# Side-chain swaps in a minibinder against a HigA antitoxin

The target was a HigA family addiction module antitoxin from an unclassified Caballeronia.

Target sequence: MQTHPARTPGTALKDLLEKNQLKQSEAAKKLEISEALLSLMIKDKARITTDMAVKIERVIGGSADQLVYPQLVADLAKAREAA

Starting binder sequence: SSGGGGGDSLDEERASQRLSDLAQQIDRLIRRGDYDAALAAYKEFKAITARQADNEEFEDFKDYQKDLAVELEKLKRELARARS

Computed backbone of the complex, before any changes:
């Protein structure tokens, strides 16, 4: 019954929060960022910087690589379209 | 020549990346209580979204610009209260 989720940094972050039973408000507090910024990250509008990815890994768990790898793939795809 | 802000056109990808960077900077500055720096960065954020006013791809950024304005106003009030 599961569909394949889109592999984006935002969906990876949302899944991580769900696995840790954290609401967005709780996660934002732990990460010391606003809910508004966290929401942008989950929507794939704000990039998850390498510094933020490491902070998420330290504070919540998961792997920083799993957050930033899909972002690199998307960046390359967009760069190829612009060329 | 009429379309380009600042002389050259700003492509959508560069604008999106800059807005993403600014959002993170502003968020950090607000949390540090640095209103002046946060406001300066917010003004650049607004200038970029204004240049993309007719672009639907920037609607989420415009929505979050409203959220940032609320947060900046709260910080301004907190600092004014601390002075009085």

All structures and changes in binding described here were computed predictions, not laboratory measurements.

## Trial 1: R31W + D60I

Binder R31, on helix 1, touched target E32 and I33 and hydrogen-bonded to the E32 backbone; binder D60, on helix 3, lay against target K45. Adding R31W + D60I was predicted to weaken binding, so the starting design remained the template, the best design so far. W31 kept only nonpolar contact with E32, while I60 reached target L40, K43 and K45. The wider contact apparently did not repay the lost polar groups.

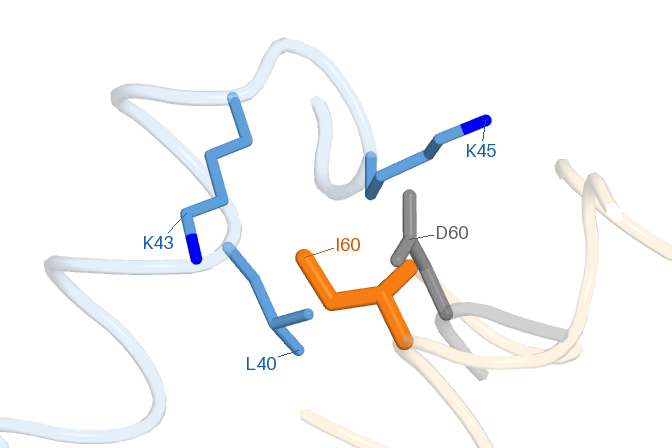
D60I beside target L40, K43 and K45, with the old side chain gray, the new one orange and target residues blue. These views use one predicted model apiece and draw its polar contacts as dashes; the text follows the consensus of the predictions, so the two can differ.

## Trial 2: E13Y + F61W

Binder E13 formed a salt bridge with target K78, and binder F61 rested on target K45. For the E13Y + F61W variant, predicted affinity stayed about level, and the template was kept. Y13 touched target D75 and K78, and W61 covered target L40, K45 and A46. The added aromatic surface may have offset the missing salt bridge.

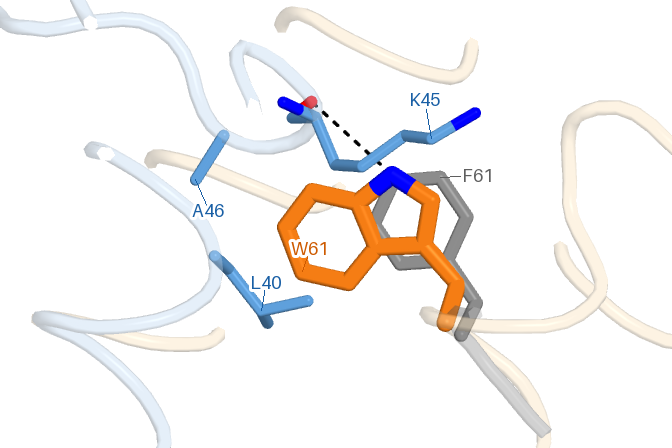
F61W with target L40, K45 and A46.

## Trial 3: E57H + F61L

Binder loop residue E57 grazed target K45, which F61 contacted more fully. Modelled binding after E57H + F61L was worse than the template's. H57 still grazed the lysine, and L61 merely brushed it and target L40. Leucine probably covered K45 less well than a flat ring, though the lost negative charge could also have mattered.

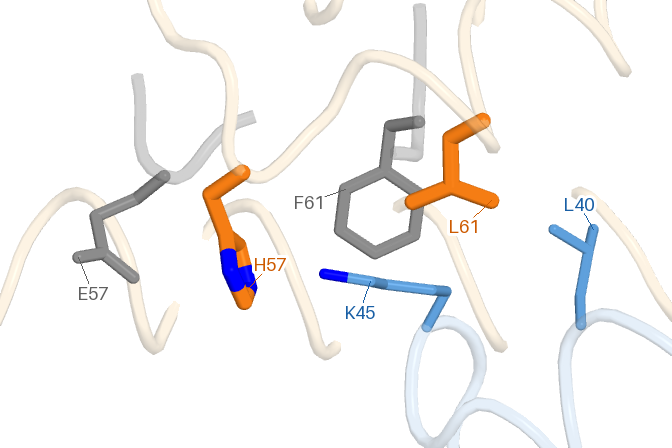
E57H + F61L near target L40 and K45.

## Trial 4: E13D + S20T

On binder helix 1, E13 paired with target K78 and S20 hydrogen-bonded to the backbone of target R47. Introducing E13D + S20T was predicted to make binding much weaker. D13 retained the salt bridge without the packing. T20 touched target A46, but neither it nor binder Q24 bonded to the R47 backbone any longer. Threonine's branch may have disturbed this closely fitted site.

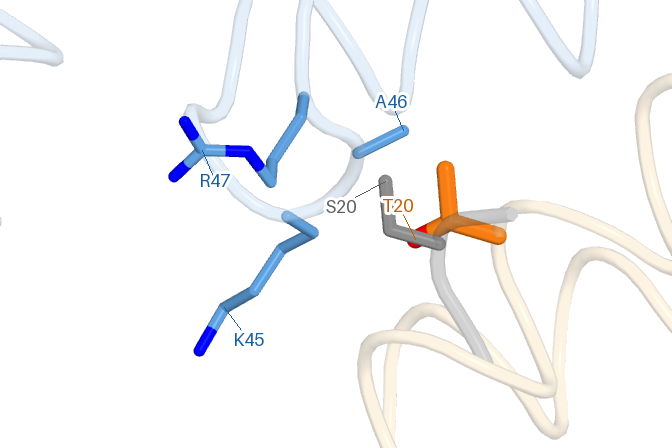
S20T beside target K45, A46 and R47.

## Trial 5: R31E + D60N

Binder R31 held the backbone of target E32, and binder D60 met target K45. With R31E + D60N, computed affinity fell far below the template's. The binder could not be placed reliably, leaving no contacts to interpret. Plausibly, E31 repelled the target glutamate while N60 gave up attraction to the lysine.

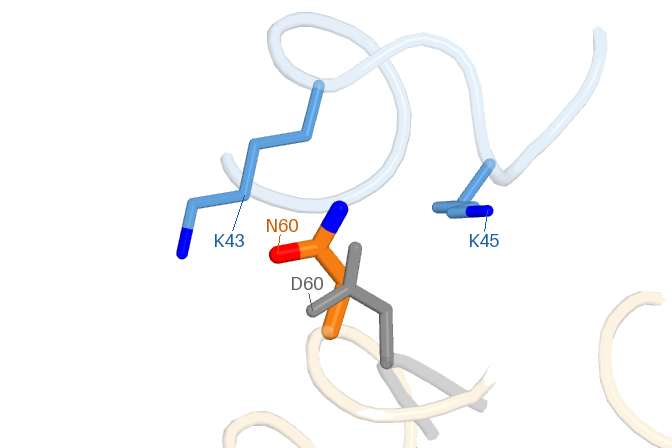
D60N with target K43 and K45.

## Trial 6: D27L + D60Y

Binder D27 touched target I33 and L37 and hydrogen-bonded to both backbone and side chain of target S34; binder D60 adjoined target K45. Predicted binding after D27L + D60Y was far poorer than the template's. No dependable arrangement emerged. Leucine cannot accept hydrogen bonds from S34, a likely cost that could not be separated from the tyrosine's effect.

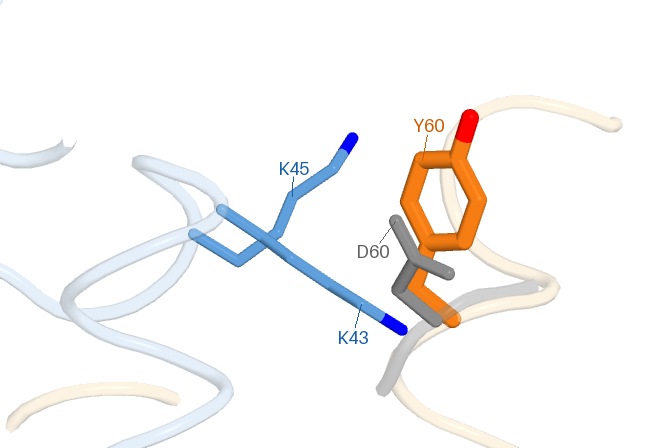
D60Y near target K43 and K45, with the variant laid onto the template's pose.

## Trial 7: S20Y + R31Y

Binder S20 and R31 bonded to the target backbone at R47 and E32, respectively. Adding S20Y + R31Y was expected to loosen binding. Y20 spread along target D44 through R47, bonding to the R47 backbone and to target Q71, and binder D21 gained a salt bridge with R47. However, Y31 lacked the bond to E32, and binder Q24 lost its bond to R47. These losses seemingly outweighed the gains.

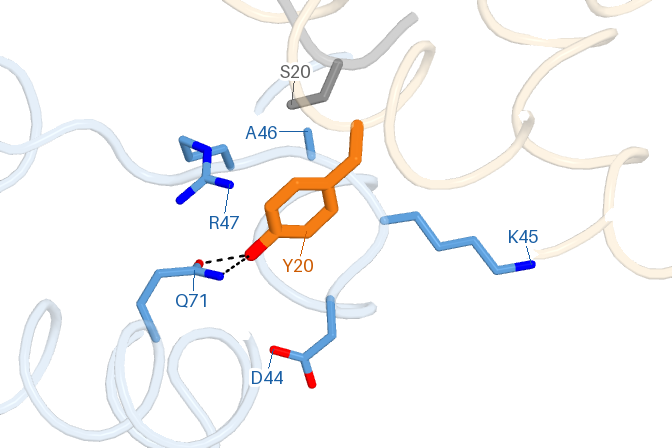
S20Y among target D44, K45, A46, R47 and Q71.

## Trial 8: E13R + D27K

The binder's acidic E13 and D27 engaged target K78 and S34, respectively. For the E13R + D27K variant, predicted affinity dropped relative to the template. Neither new residue kept steady contact, and the binder shifted, losing its backbone bonds to target R47 and E32. Binder D67 now bonded to S34, suggesting that this serine suited a carboxylate partner.

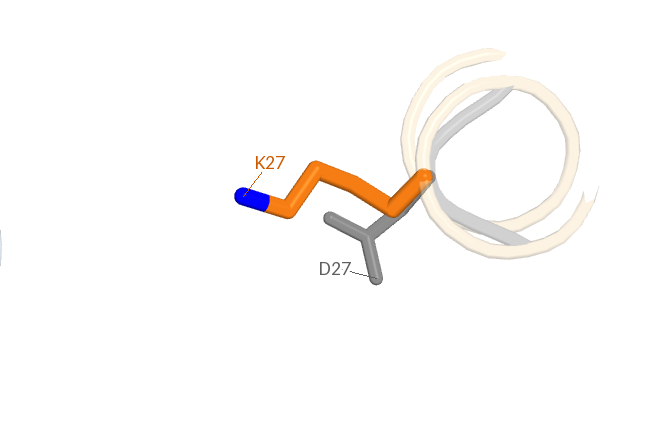
D27K, with the old binder laid onto the new pose and no target residue close enough to draw.

## Trial 9: A23Q + Y64F

Binder A23 lightly touched target L37 and L40, while binder Y64 sat on target A36 and L40. Computed binding after A23Q + Y64F was much worse than the template's. The complex had no trustworthy geometry. Glutamine may have been too large and polar beside the leucines, but this trial could not apportion the loss.

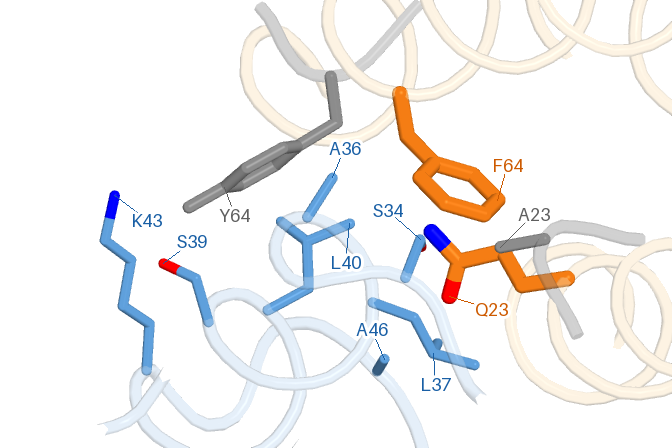
A23Q + Y64F near target A36, L37, L40 and their neighbours.

## Trial 10: S20P + R31I

Binder S20 and R31 tied helix 1 to the target backbone at R47 and E32. The S20P + R31I swaps were predicted to weaken binding greatly. Both hydrogen bonds vanished, leaving P20 skimming target K45 and I31 skimming E32. Neither side chain could donate such a bond, and proline may also have distorted the helix.

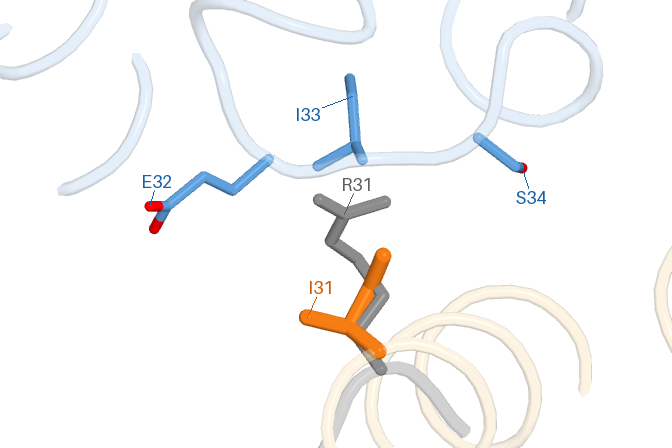
R31I beside target E32, I33 and S34.

## Trial 11: D60A + F61A

Binder D60 and F61 both leaned on target K45. For the D60A + F61A variant, modelled affinity fell steeply from the template's. The binder's position became uncertain. Removing the charge and the ring together probably left too little to hold the lysine.

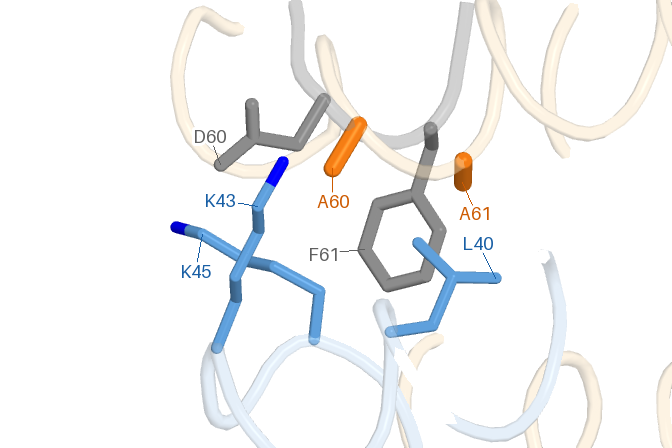
D60A + F61A with target L40, K43 and K45.

## Trial 12: S9R + Q24F

Binder S9 had no lasting target contact; binder Q24 touched target L37 and bonded to the backbone of target R47. Predicted binding after S9R + Q24F was better than the template's, and both swaps were carried forward. R9 remained unengaged, whereas F24 nestled among target L37, M41, A46, R47 and M52. Filling this largely nonpolar pocket probably more than repaid the lost hydrogen bond, although F24 was not tested alone.

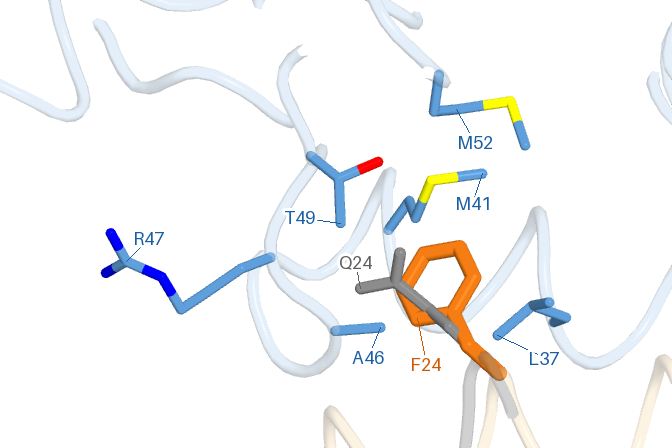
Q24F among target L37, M41, A46, R47, T49 and M52.

## Trial 13: Y64F + E71M

On helix 3 of the new template, Y64 covered target A36, L37 and L40, and E71 made no steady contact. Adding Y64F + E71M was predicted to tighten binding, and this variant became the template. F64 kept the same partners, M71 reached target S34, and binder E13 gained packing against target K78. Either a less polar ring on a hydrophobic patch or the methionine contact could have helped. The result also cast suspicion on A23Q in trial 9, although the template differed.

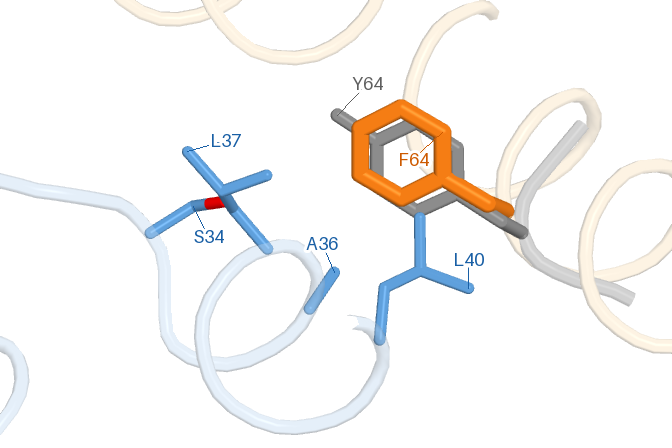
Y64F with target S34, A36, L37 and L40.

## Trial 14: F24N + R31N

Binder F24 occupied the pocket around target M41 and M52, and binder R31 both touched and bonded to target E32. With F24N + R31N, expected affinity fell far below the template's. N24 and N31 hydrogen-bonded to the target backbone at R47 and E32, but the packing at both positions disappeared. Backbone bonds alone seemed a poor substitute for buried surface.

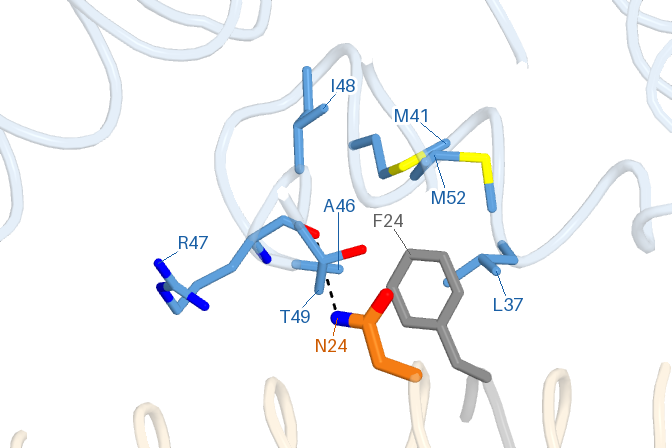
F24N facing target L37, M41, R47, M52 and nearby residues.

## Trial 15: E57Q + F64L

Binder E57 now made a salt bridge and a backbone hydrogen bond with target K45, while binder F64 lay across target A36, L37 and L40. Modelled binding after E57Q + F64L was far worse than the template's. Q57 kept only the hydrogen bond; L64 retained the ring's partners, but binder D27 lost touch with L37. The missing charge, a looser fit, or both may have been responsible.

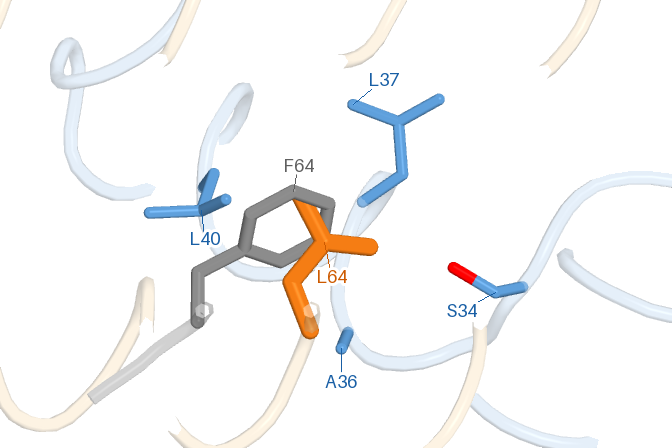
F64L beside target S34, A36, L37 and L40.

## Trial 16: E57D + M71H

Binder E57 paired with target K45, and binder M71 rested against target S34. Introducing E57D + M71H was predicted to make binding much weaker. D57 preserved the backbone bond but not the salt bridge, and H71 found no stable partner. Aspartate was probably too short to bring its charge to the lysine, and histidine perhaps less adaptable than methionine.

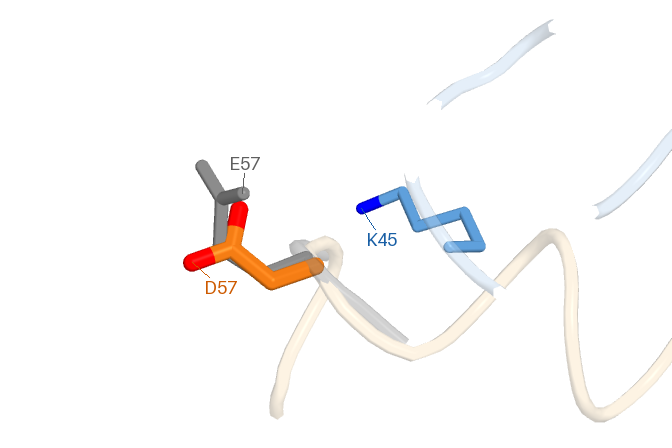
E57D with target K45.

## Trial 17: S20D + D60Y

Binder S20 touched target A46 and bonded to the R47 backbone; binder D60 formed a salt bridge with target K43 and contacted K45. For the S20D + D60Y variant, computed affinity dropped sharply against the template. No credible binding mode was found. Aspartate lacks serine's donor hydroxyl and tyrosine cannot supply the salt bridge, so either swap could have contributed.

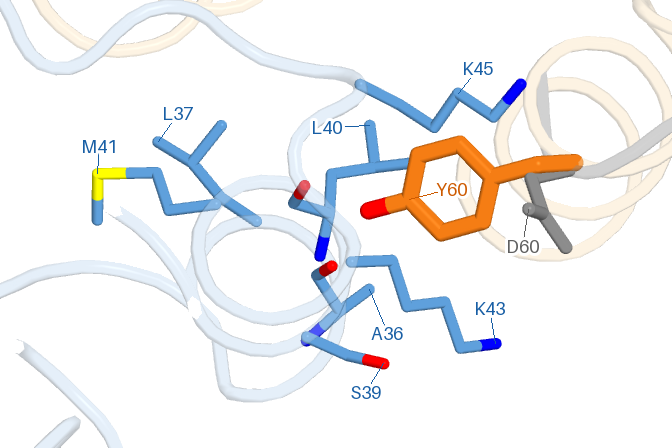
D60Y near target L40, K43 and K45, with the variant laid onto the template's pose.

## Trial 18: D60E + F64S

Binder D60 engaged target K43 and K45, and binder F64 covered target A36, L37 and L40. Predicted binding after D60E + F64S was much poorer than the template's. E60 touched both lysines without a salt bridge, S64 no longer reached L37, and binder E13 and F24 also shed contacts. A longer acid and a missing ring may together have unsettled the wider interface.

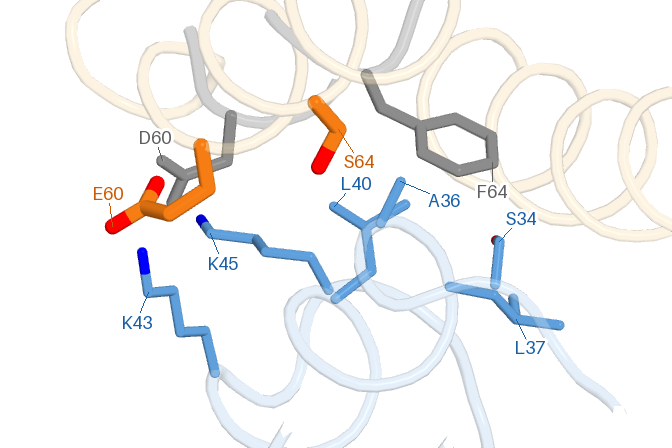
D60E + F64S with target A36, L37, L40, K43 and K45.

## Trial 19: G5I + D11A

Neither binder G5, in the opening loop, nor D11, on helix 1, consistently touched the target. Adding G5I + D11A was expected to leave binding about the same, and the template was retained. Both new residues also stayed clear of the target, presumably the reason they mattered little.

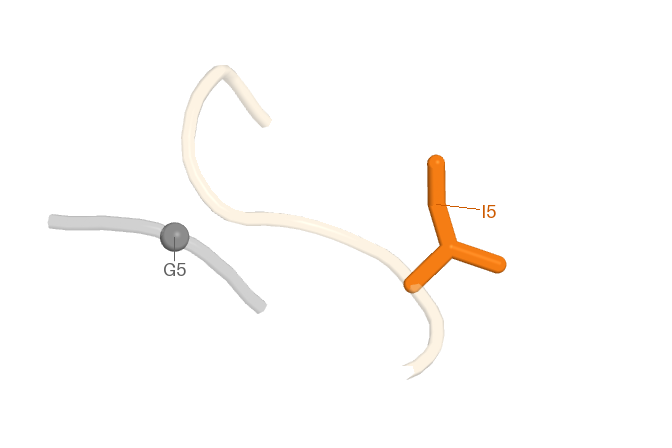
G5I, with the old binder laid onto the new pose and no target residue near enough to show.

## The final design and what the target favored

The best design carried S9R + Q24F + Y64F + E71M. It had a confidently modelled interface and was predicted to bind far better than the start.

Final binder sequence: SSGGGGGDRLDEERASQRLSDLAFQIDRLIRRGDYDAALAAYKEFKAITARQADNEEFEDFKDFQKDLAVMLEKLKRELARARS

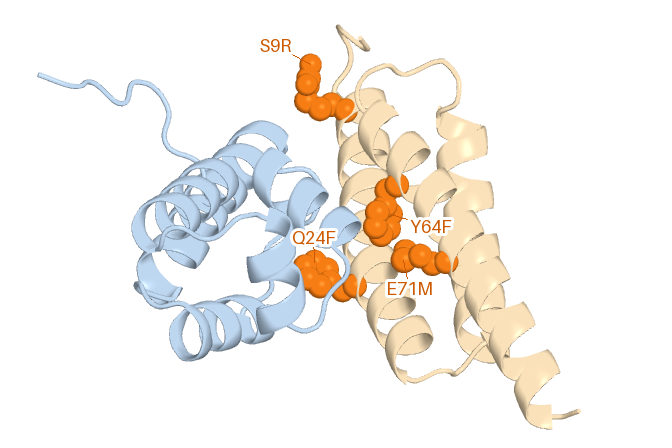
The final complex, with the target pale blue, the binder pale orange and side chains that differ from the start as orange spheres.

The predictions favored a hydrophobic centre: binder F24 in the pocket lined by target L37, M41 and M52, binder F64 across target A36, L37 and L40, and an aromatic ring at binder position 61 against target L40 and K45. A flexible M71 extended the binder's contact to target S34.

Around that centre, they favored closely fitted polar groups. Binder S20 and R31 bonded to the target backbone at R47 and E32, and binder D27 to target S34. The binder's acidic E13, E57 and D60 paired with target K78, K45 and K43, respectively.

Because swaps came in pairs, each position's preference remained an inference. Taken together, the predictions argued against shrinking the central rings, crowding binder A23, replacing S20, D27 or R31, and changing the charge or length of E57 or D60.